The target is a chromo domain-containing protein from the Fusarium sambucinum species complex. Its binding site mixes aromatic and other hydrophobic side chains with acidic ones.

Target sequence: MNHRLVKSDYTVRLTIEMGNGRRIILPEREVQAVYPKIVYDYWKALGGRCSATGYDMWHPFHILGRRVKRGGNQLEYRVQWVGYSKRETSWESGEDLAIWSPELKEDYDKSVWMQE

Starting minibinder, 74 residues: SLREDLVELARLAYRGDRKGVIEQAREILREYPGSEEATFVMRAFQQAKRGNMPRALEILRDNLPHLFPEEMRQ

In silico complex, binder last:
Amino acid sequence: MNHRLVKSDYTVRLTIEMGNGRRIILPEREVQAVYPKIVYDYWKALGGRCSATGYDMWHPFHILGRRVKRGGNQLEYRVQWVGYSKRETSWESGEDLAIWSPELKEDYDKSVWMQE
Amino acid sequence: SLREDLVELARLAYRGDRKGVIEQAREILREYPGSEEATFVMRAFQQAKRGNMPRALEILRDNLPHLFPEEMRQ
Repeated sequence: MNHRLVKSDYTVRLTIEMGNGRRIILPEREVQAVYPKIVYDYWKALGGRCSATGYDMWHPFHILGRRVKRGGNQLEYRVQWVGYSKRETSWESGEDLAIWSPELKEDYDKSVWMQE
Repeated sequence: SLREDLVELARLAYRGDRKGVIEQAREILREYPGSEEATFVMRAFQQAKRGNMPRALEILRDNLPHLFPEEMRQ
């Protein structure tokens, strides 16, 4: 497995070897969605994603939860980042999340509504 | 305008005003999400939120050199 940098938007493409020996190239986000540990182990083996890519910008992967900020009526979202595990999350304001990934925020909020 | 907003962003970064950079970058990204500048403004925004103001300034200086004094460009 190896990677290619897409510096125009600070994303990564991963080359994955299939069980039949074929190699395919997929966006990191898509590999993480199906085979998350493969992504985390890859970066760990390279000494860390930041060091291996030189990237100073990150993209939200999933929203894992939502909470009301203390003493207020503002919402915070627990964000998992592309290339990072659920142990490396952060709480981000809804305002900032709407800038980083409006579609992810909207999809998460819809899913919570549907669960009631 | 976008140019006026970028000038203000540069001034805030030059002064080391972390809160100002975050707020100004947020407004630029909200109003001009498809601009050519959006990617480096997003980088500066995320670095300022992490508290790395030297890196946020470096990003803006590298992409908007005409808005910074010559002695600050490295």

On the target, Tyr10, Met57, Trp58, Ile99 and Trp100 offer nonpolar surface, while Asp56, Glu92, Glu95 and Asp96 supply negative charge. None of these binders has been made or tested; structures and binding effects alike are predictions. Each mutant is built from and compared with the template, the best binder so far.

Problem. Up, down or flat: how does R26E affect predicted binding?

Solution. Down, sharply. Arg26, in the binder's second helix, lies against target Ile99 and forms salt bridges with Glu95 and Asp96. The mutant cannot be placed reliably, probably because glutamate turns that attraction into repulsion.

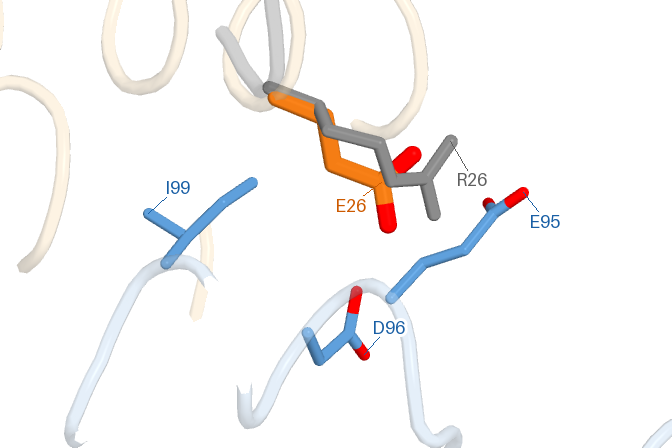
R26E near target Glu95, Asp96 and Ile99, with the old side chain gray, the new one orange and target residues blue. Only one of the repeated predictions is pictured each time, with dashes for its possible hydrogen bonds; the description keeps to bonds found in a majority of the models.

Problem. What does Q47A do to predicted affinity?

Solution. Lowers it. Gln47, in the binder's third helix, hydrogen-bonds to the backbone of target Asp56. Alanine's methyl group cannot do so and makes no lasting contact, which likely explains the loss.

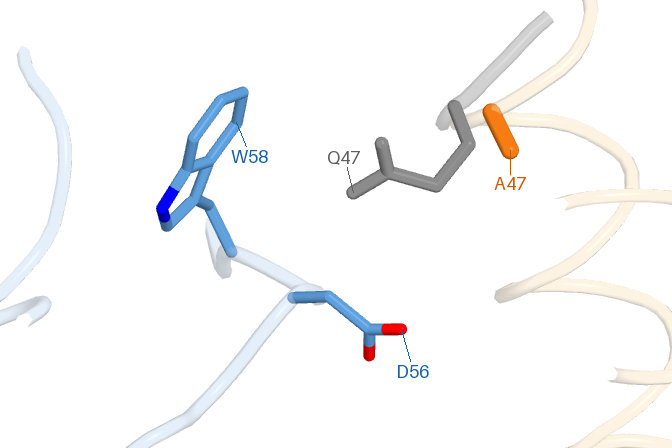
Q47A near target Asp56 and Trp58.

Problem. Claim: Q47R is predicted to bind better than the template. Agree or disagree?

Solution. Disagree; it is predicted to bind far worse. No dependable bound structure emerges. Arginine can donate hydrogen bonds, but may be too long for the spot where glutamine meets the target's Asp56 backbone.

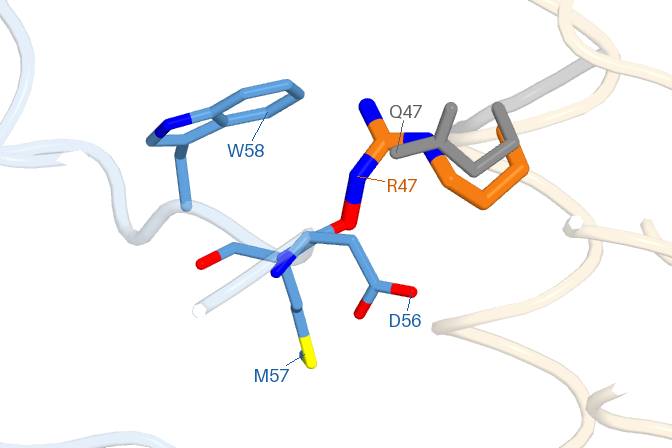
Q47R near target Asp56, Met57 and Trp58.

Problem. Does K19E+F40H+R55Q send predicted binding up or down, or leave it flat?

Solution. Up, and this mutant becomes the template. In the binder's fourth helix, Gln55 replaces a salt bridge to target Asp56 with a hydrogen bond. Binder His40 grazes target Tyr10, where phenylalanine had no regular contact, and position 19 stays off the interface. Elsewhere, binder Thr39 gains a hydrogen bond to the target's Ser8 backbone, though binder Glu23 nears the similarly charged target Glu95. No single mutation can take the credit.

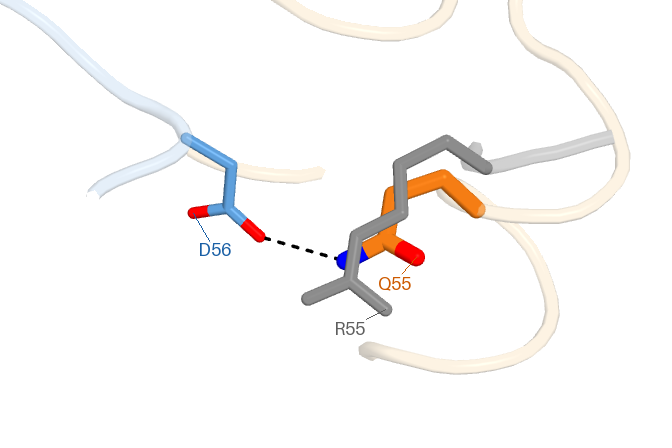
R55Q beside target Asp56.

Problem. What does L29Y+R43H+F45H do to computed affinity?

Solution. Lowers it greatly. Binder Tyr29 keeps target Ile99 and adds Trp100, while binder His45 adds a hydrogen bond to target Asp96. However, binder His43 only hydrogen-bonds where arginine formed a salt bridge to target Asp56, and binder Gln46 leaves target Met57. The new contacts may not repay the loss of arginine's charge and phenylalanine's hydrophobicity.

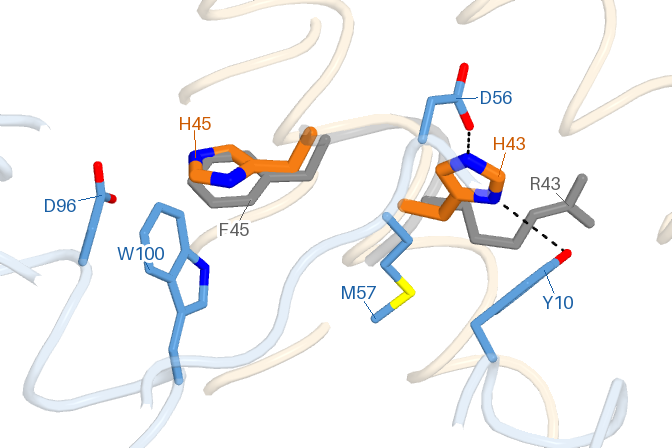
R43H+F45H among target Tyr10, Asp56, Met57, Asp96 and Trp100.

Problem. Claim: Q46V improves on the template. Agree or disagree?

Solution. Disagree; predicted binding is much weaker. Gln46, in the binder's third helix, rests against target Met57 and Trp100 and hydrogen-bonds to the Trp58 backbone. The mutant has no trustworthy placement, plausibly because valine lacks both the reach and the amide.

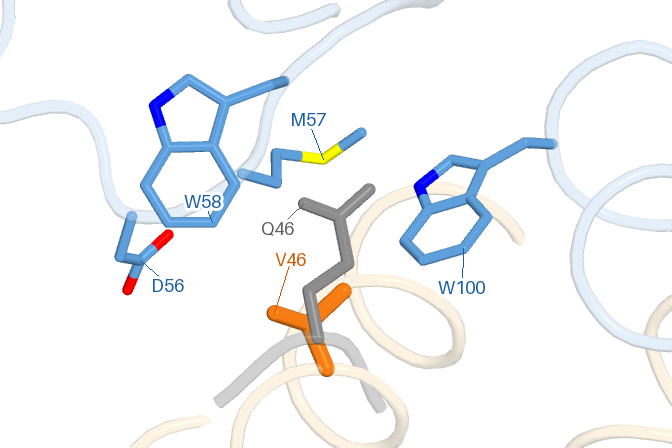
Q46V near target Met57, Trp58 and Trp100.

Problem. Up, down or flat: where does Q46R take modelled binding?

Solution. Far down, again without a reliable complex. Arginine has the length valine lacks, but is bulkier than glutamine and charged. Together, these mutants suggest that the space by the target's Trp58 backbone suits a neutral amide.

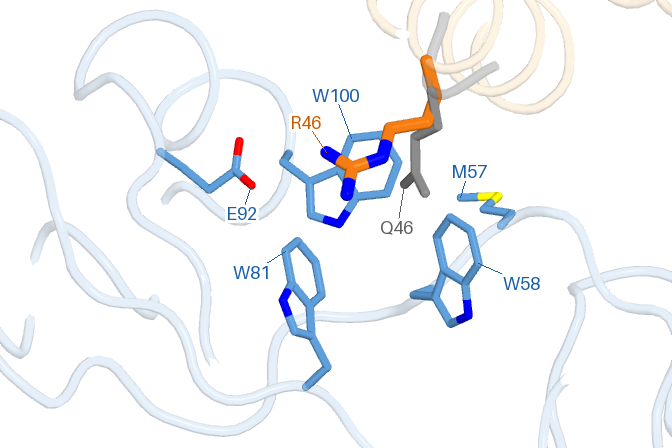
Q46R among target Met57, Trp58, Trp81, Glu92 and Trp100.

Problem. What does T39I do to predicted affinity?

Solution. Raises it greatly, making this the new template. In the binder's third helix, Thr39 touched target Tyr10 and hydrogen-bonded to the Ser8 backbone. Isoleucine gives up that bond but nestles against target Asp9, Tyr10 and Met57, probably burying more nonpolar surface. Binder Arg30 and Phe45 also reach target Ile99, and binder Glu23 no longer sits near target Glu95.

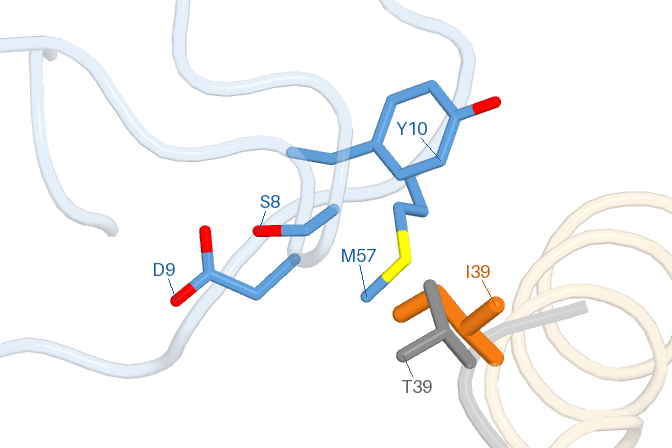
T39I near target Ser8, Asp9, Tyr10 and Met57.

Problem. Claim: I39S is a better binder than the template. Agree or disagree?

Solution. Disagree; it is expected to bind far worse. Small, polar serine merely brushes target Met57, and binder Arg30 and Phe45 lose target Ile99. This supports the inference that position 39 needs more hydrophobic bulk than serine or threonine provides.

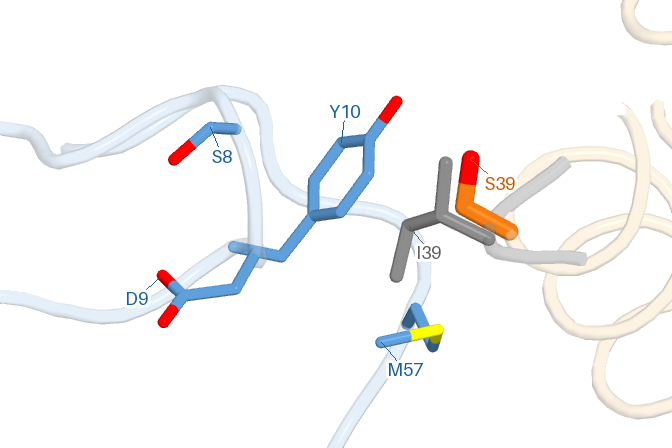
I39S near target Ser8, Asp9, Tyr10 and Met57.

Problem. What does R26M+R30M+M42E do to modelled affinity?

Solution. Lowers it steeply, leaving the binding arrangement uncertain. The methionines cannot reproduce the arginines' salt bridges to the target's Glu95 and Asp96 patch. M42E introduces charge where the binder's third helix met target Met57, Ile99 and Trp100. Either change in chemistry could be costly.

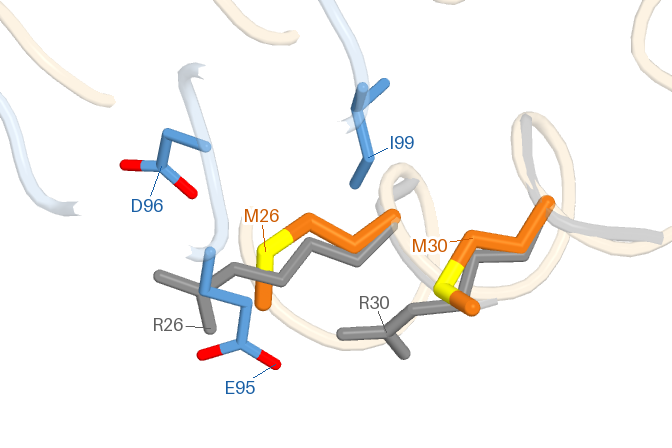
R26M+R30M near target Glu95, Asp96 and Ile99, with the mutant overlaid on the template's pose.

Problem. Claim: R30H+Q46V+Q55Y outperforms the template. Agree or disagree?

Solution. Disagree; computed binding is far weaker. Binder His30 loses the salt bridge to target Glu95. Binder Val46 retains target Trp100 but loses Met57 and the Trp58 backbone bond, while binder Tyr55 still hydrogen-bonds to target Asp56. Given its earlier result, Q46V may account for much of the decline.

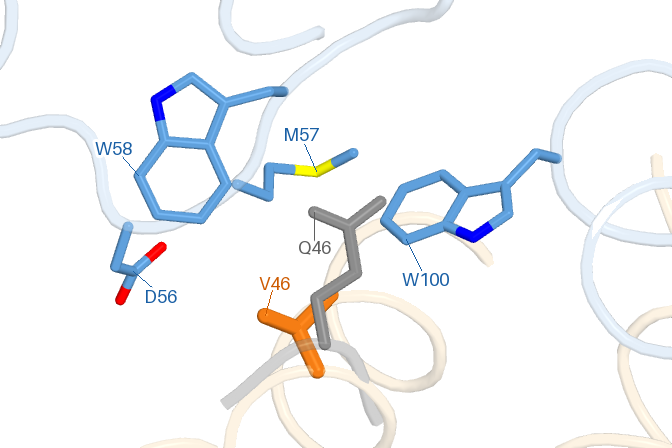
Q46V in the combined mutant, near target Met57, Trp58 and Trp100.

Problem. Up, down or flat: how does I59N affect predicted binding?

Solution. Down, by a lot. Ile59, in the binder's fourth helix, only skims target Asp56. Asparagine hydrogen-bonds to it, yet binder Arg30 and Phe45 lose target Ile99. The local contacts do not explain the drop; perhaps isoleucine helps hold the binder's helices together.

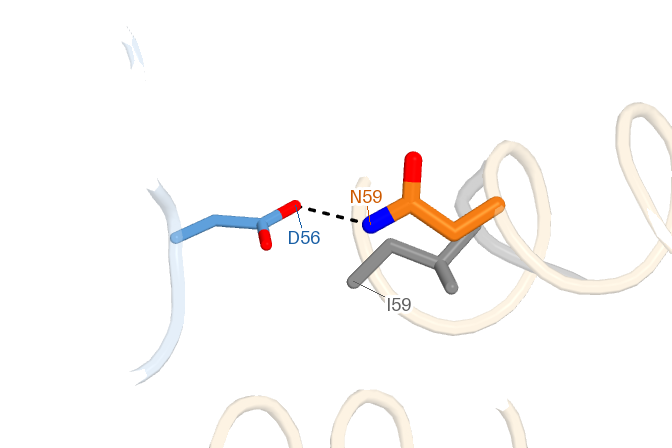
I59N beside target Asp56.

Problem. What does Q46V do to expected affinity now that the template carries Ile39?

Solution. Lowers it sharply again, with no credible bound structure. Better packing at binder position 39 apparently cannot replace glutamine's fit against target Met57, Trp100 and the Trp58 backbone.

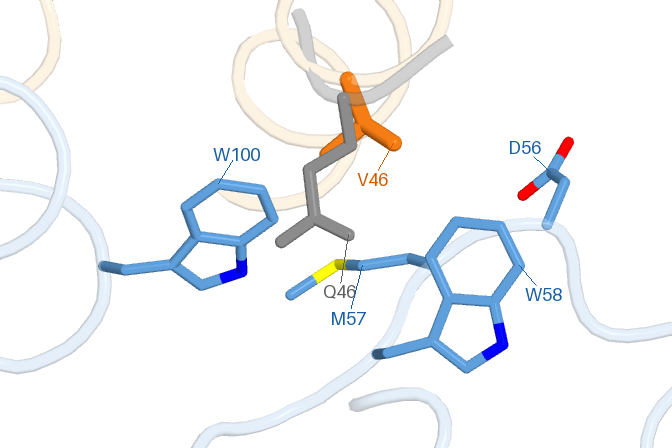
Q46V beside target Asp56, Met57, Trp58 and Trp100.

Problem. Claim: R43M+F45S+Q55M improves on the template. Agree or disagree?

Solution. Disagree; predicted binding is much poorer. Binder Met43 touches target Tyr10 and Trp58 but forfeits arginine's hydrogen bond to Tyr10 and salt bridge to Asp56. Binder Met55 also lets go of Asp56, and Ser45 abandons phenylalanine's contacts with target Asp96, Ile99 and Trp100. Polar and nonpolar losses may both matter, despite a new hydrogen bond from binder His40 to target Tyr10.

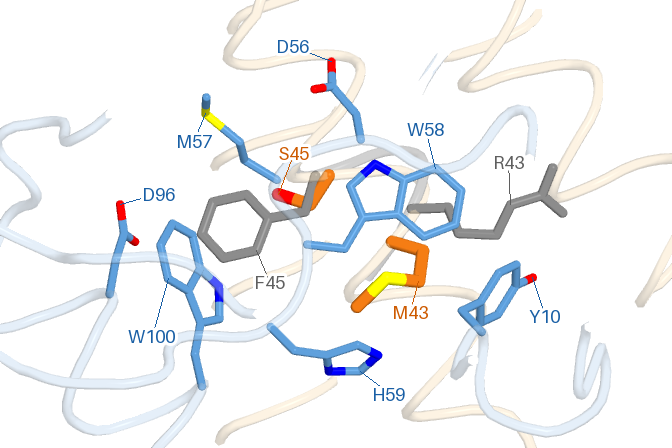
R43M+F45S near target Tyr10, Asp56, Trp58, Asp96 and Trp100.

Problem. Up, down or flat: how does I39Y+M42Y+R43Y change computed binding?

Solution. Down, heavily. All the tyrosines touch the target, but binder Tyr39 loses target Met57, Tyr42 loses target Ile99, and Tyr43 swaps the salt bridge with target Asp56 for a backbone hydrogen bond. Binder Arg26 also parts from target Glu95, suggesting that the large rings shift the interface.

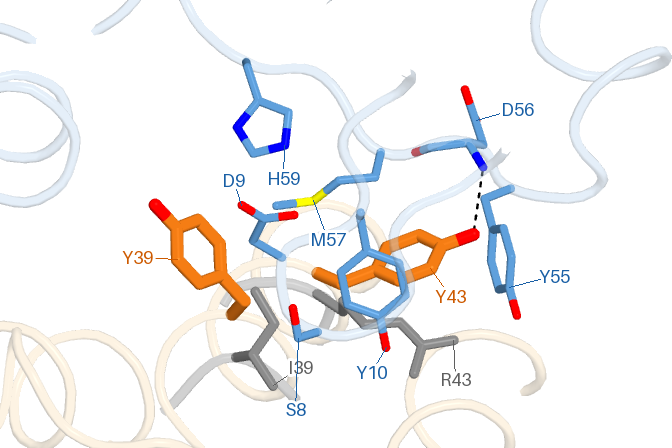
I39Y+R43Y near target Asp9, Tyr10, Tyr55, Asp56, Met57 and His59.

Problem. What does R3E+M42H+Q55E do to predicted affinity?

Solution. Lowers it greatly. Binder His42 hydrogen-bonds to target Trp100 but loses Ile99, so it may suit this hydrophobic patch less well than flexible methionine. Binder Glu55 disengages from target Asp56, plausibly through repulsion. Position 3, in the binder's first helix, remains off the interface. The individual effects cannot be separated.

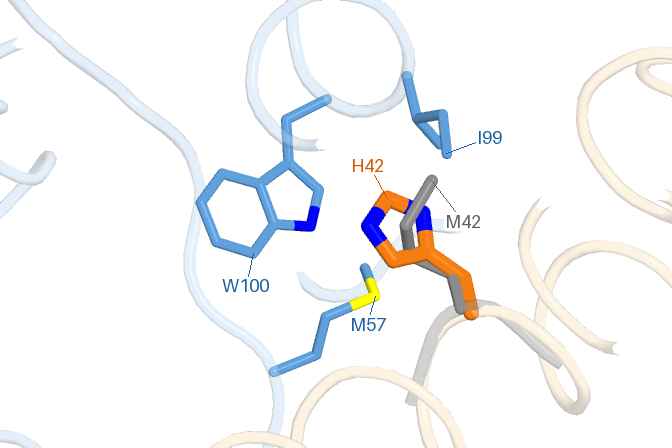
M42H near target Met57, Ile99 and Trp100.

The best design overall carries K19E+T39I+F40H+R55Q. It is predicted to bind far better than the starting binder, with a confidently modelled interface.

Final sequence: SLREDLVELARLAYRGDREGVIEQAREILREYPGSEEAIHVMRAFQQAKRGNMPQALEILRDNLPHLFPEEMRQ

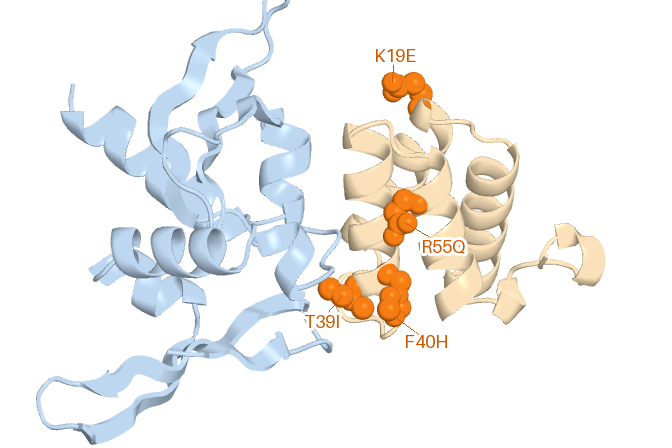
The final complex, with the target pale blue, the binder pale orange and side chains that differ from the start as orange spheres.

The predictions favor a binder whose third helix presents well-fitted hydrophobic side chains: Ile39 against target Tyr10 and Met57, with Met42 and Phe45 against target Ile99 and Trp100. They also favor glutamines at binder positions 46 and 47, bonding to the target backbone at Trp58 and Asp56 respectively.

Around these, the favored design meets acid with base. Binder Arg26 and Arg30 pair with target Glu95, binder Arg26 and Lys49 with target Asp96, and binder Arg43 with target Asp56, while neutral glutamine serves at binder position 55.

On the binder, the predictions argue against reversing the charge at 26, placing small polar residues at 39, replacing either backbone-binding glutamine, or making Ile59 polar. Less certainly, since the evidence comes from combined mutations, they disfavor polar residues at 42 and 45, an acid at 55, and clustered tyrosines. An added hydrogen bond is no assurance of better predicted binding when packing or a salt bridge is lost with it.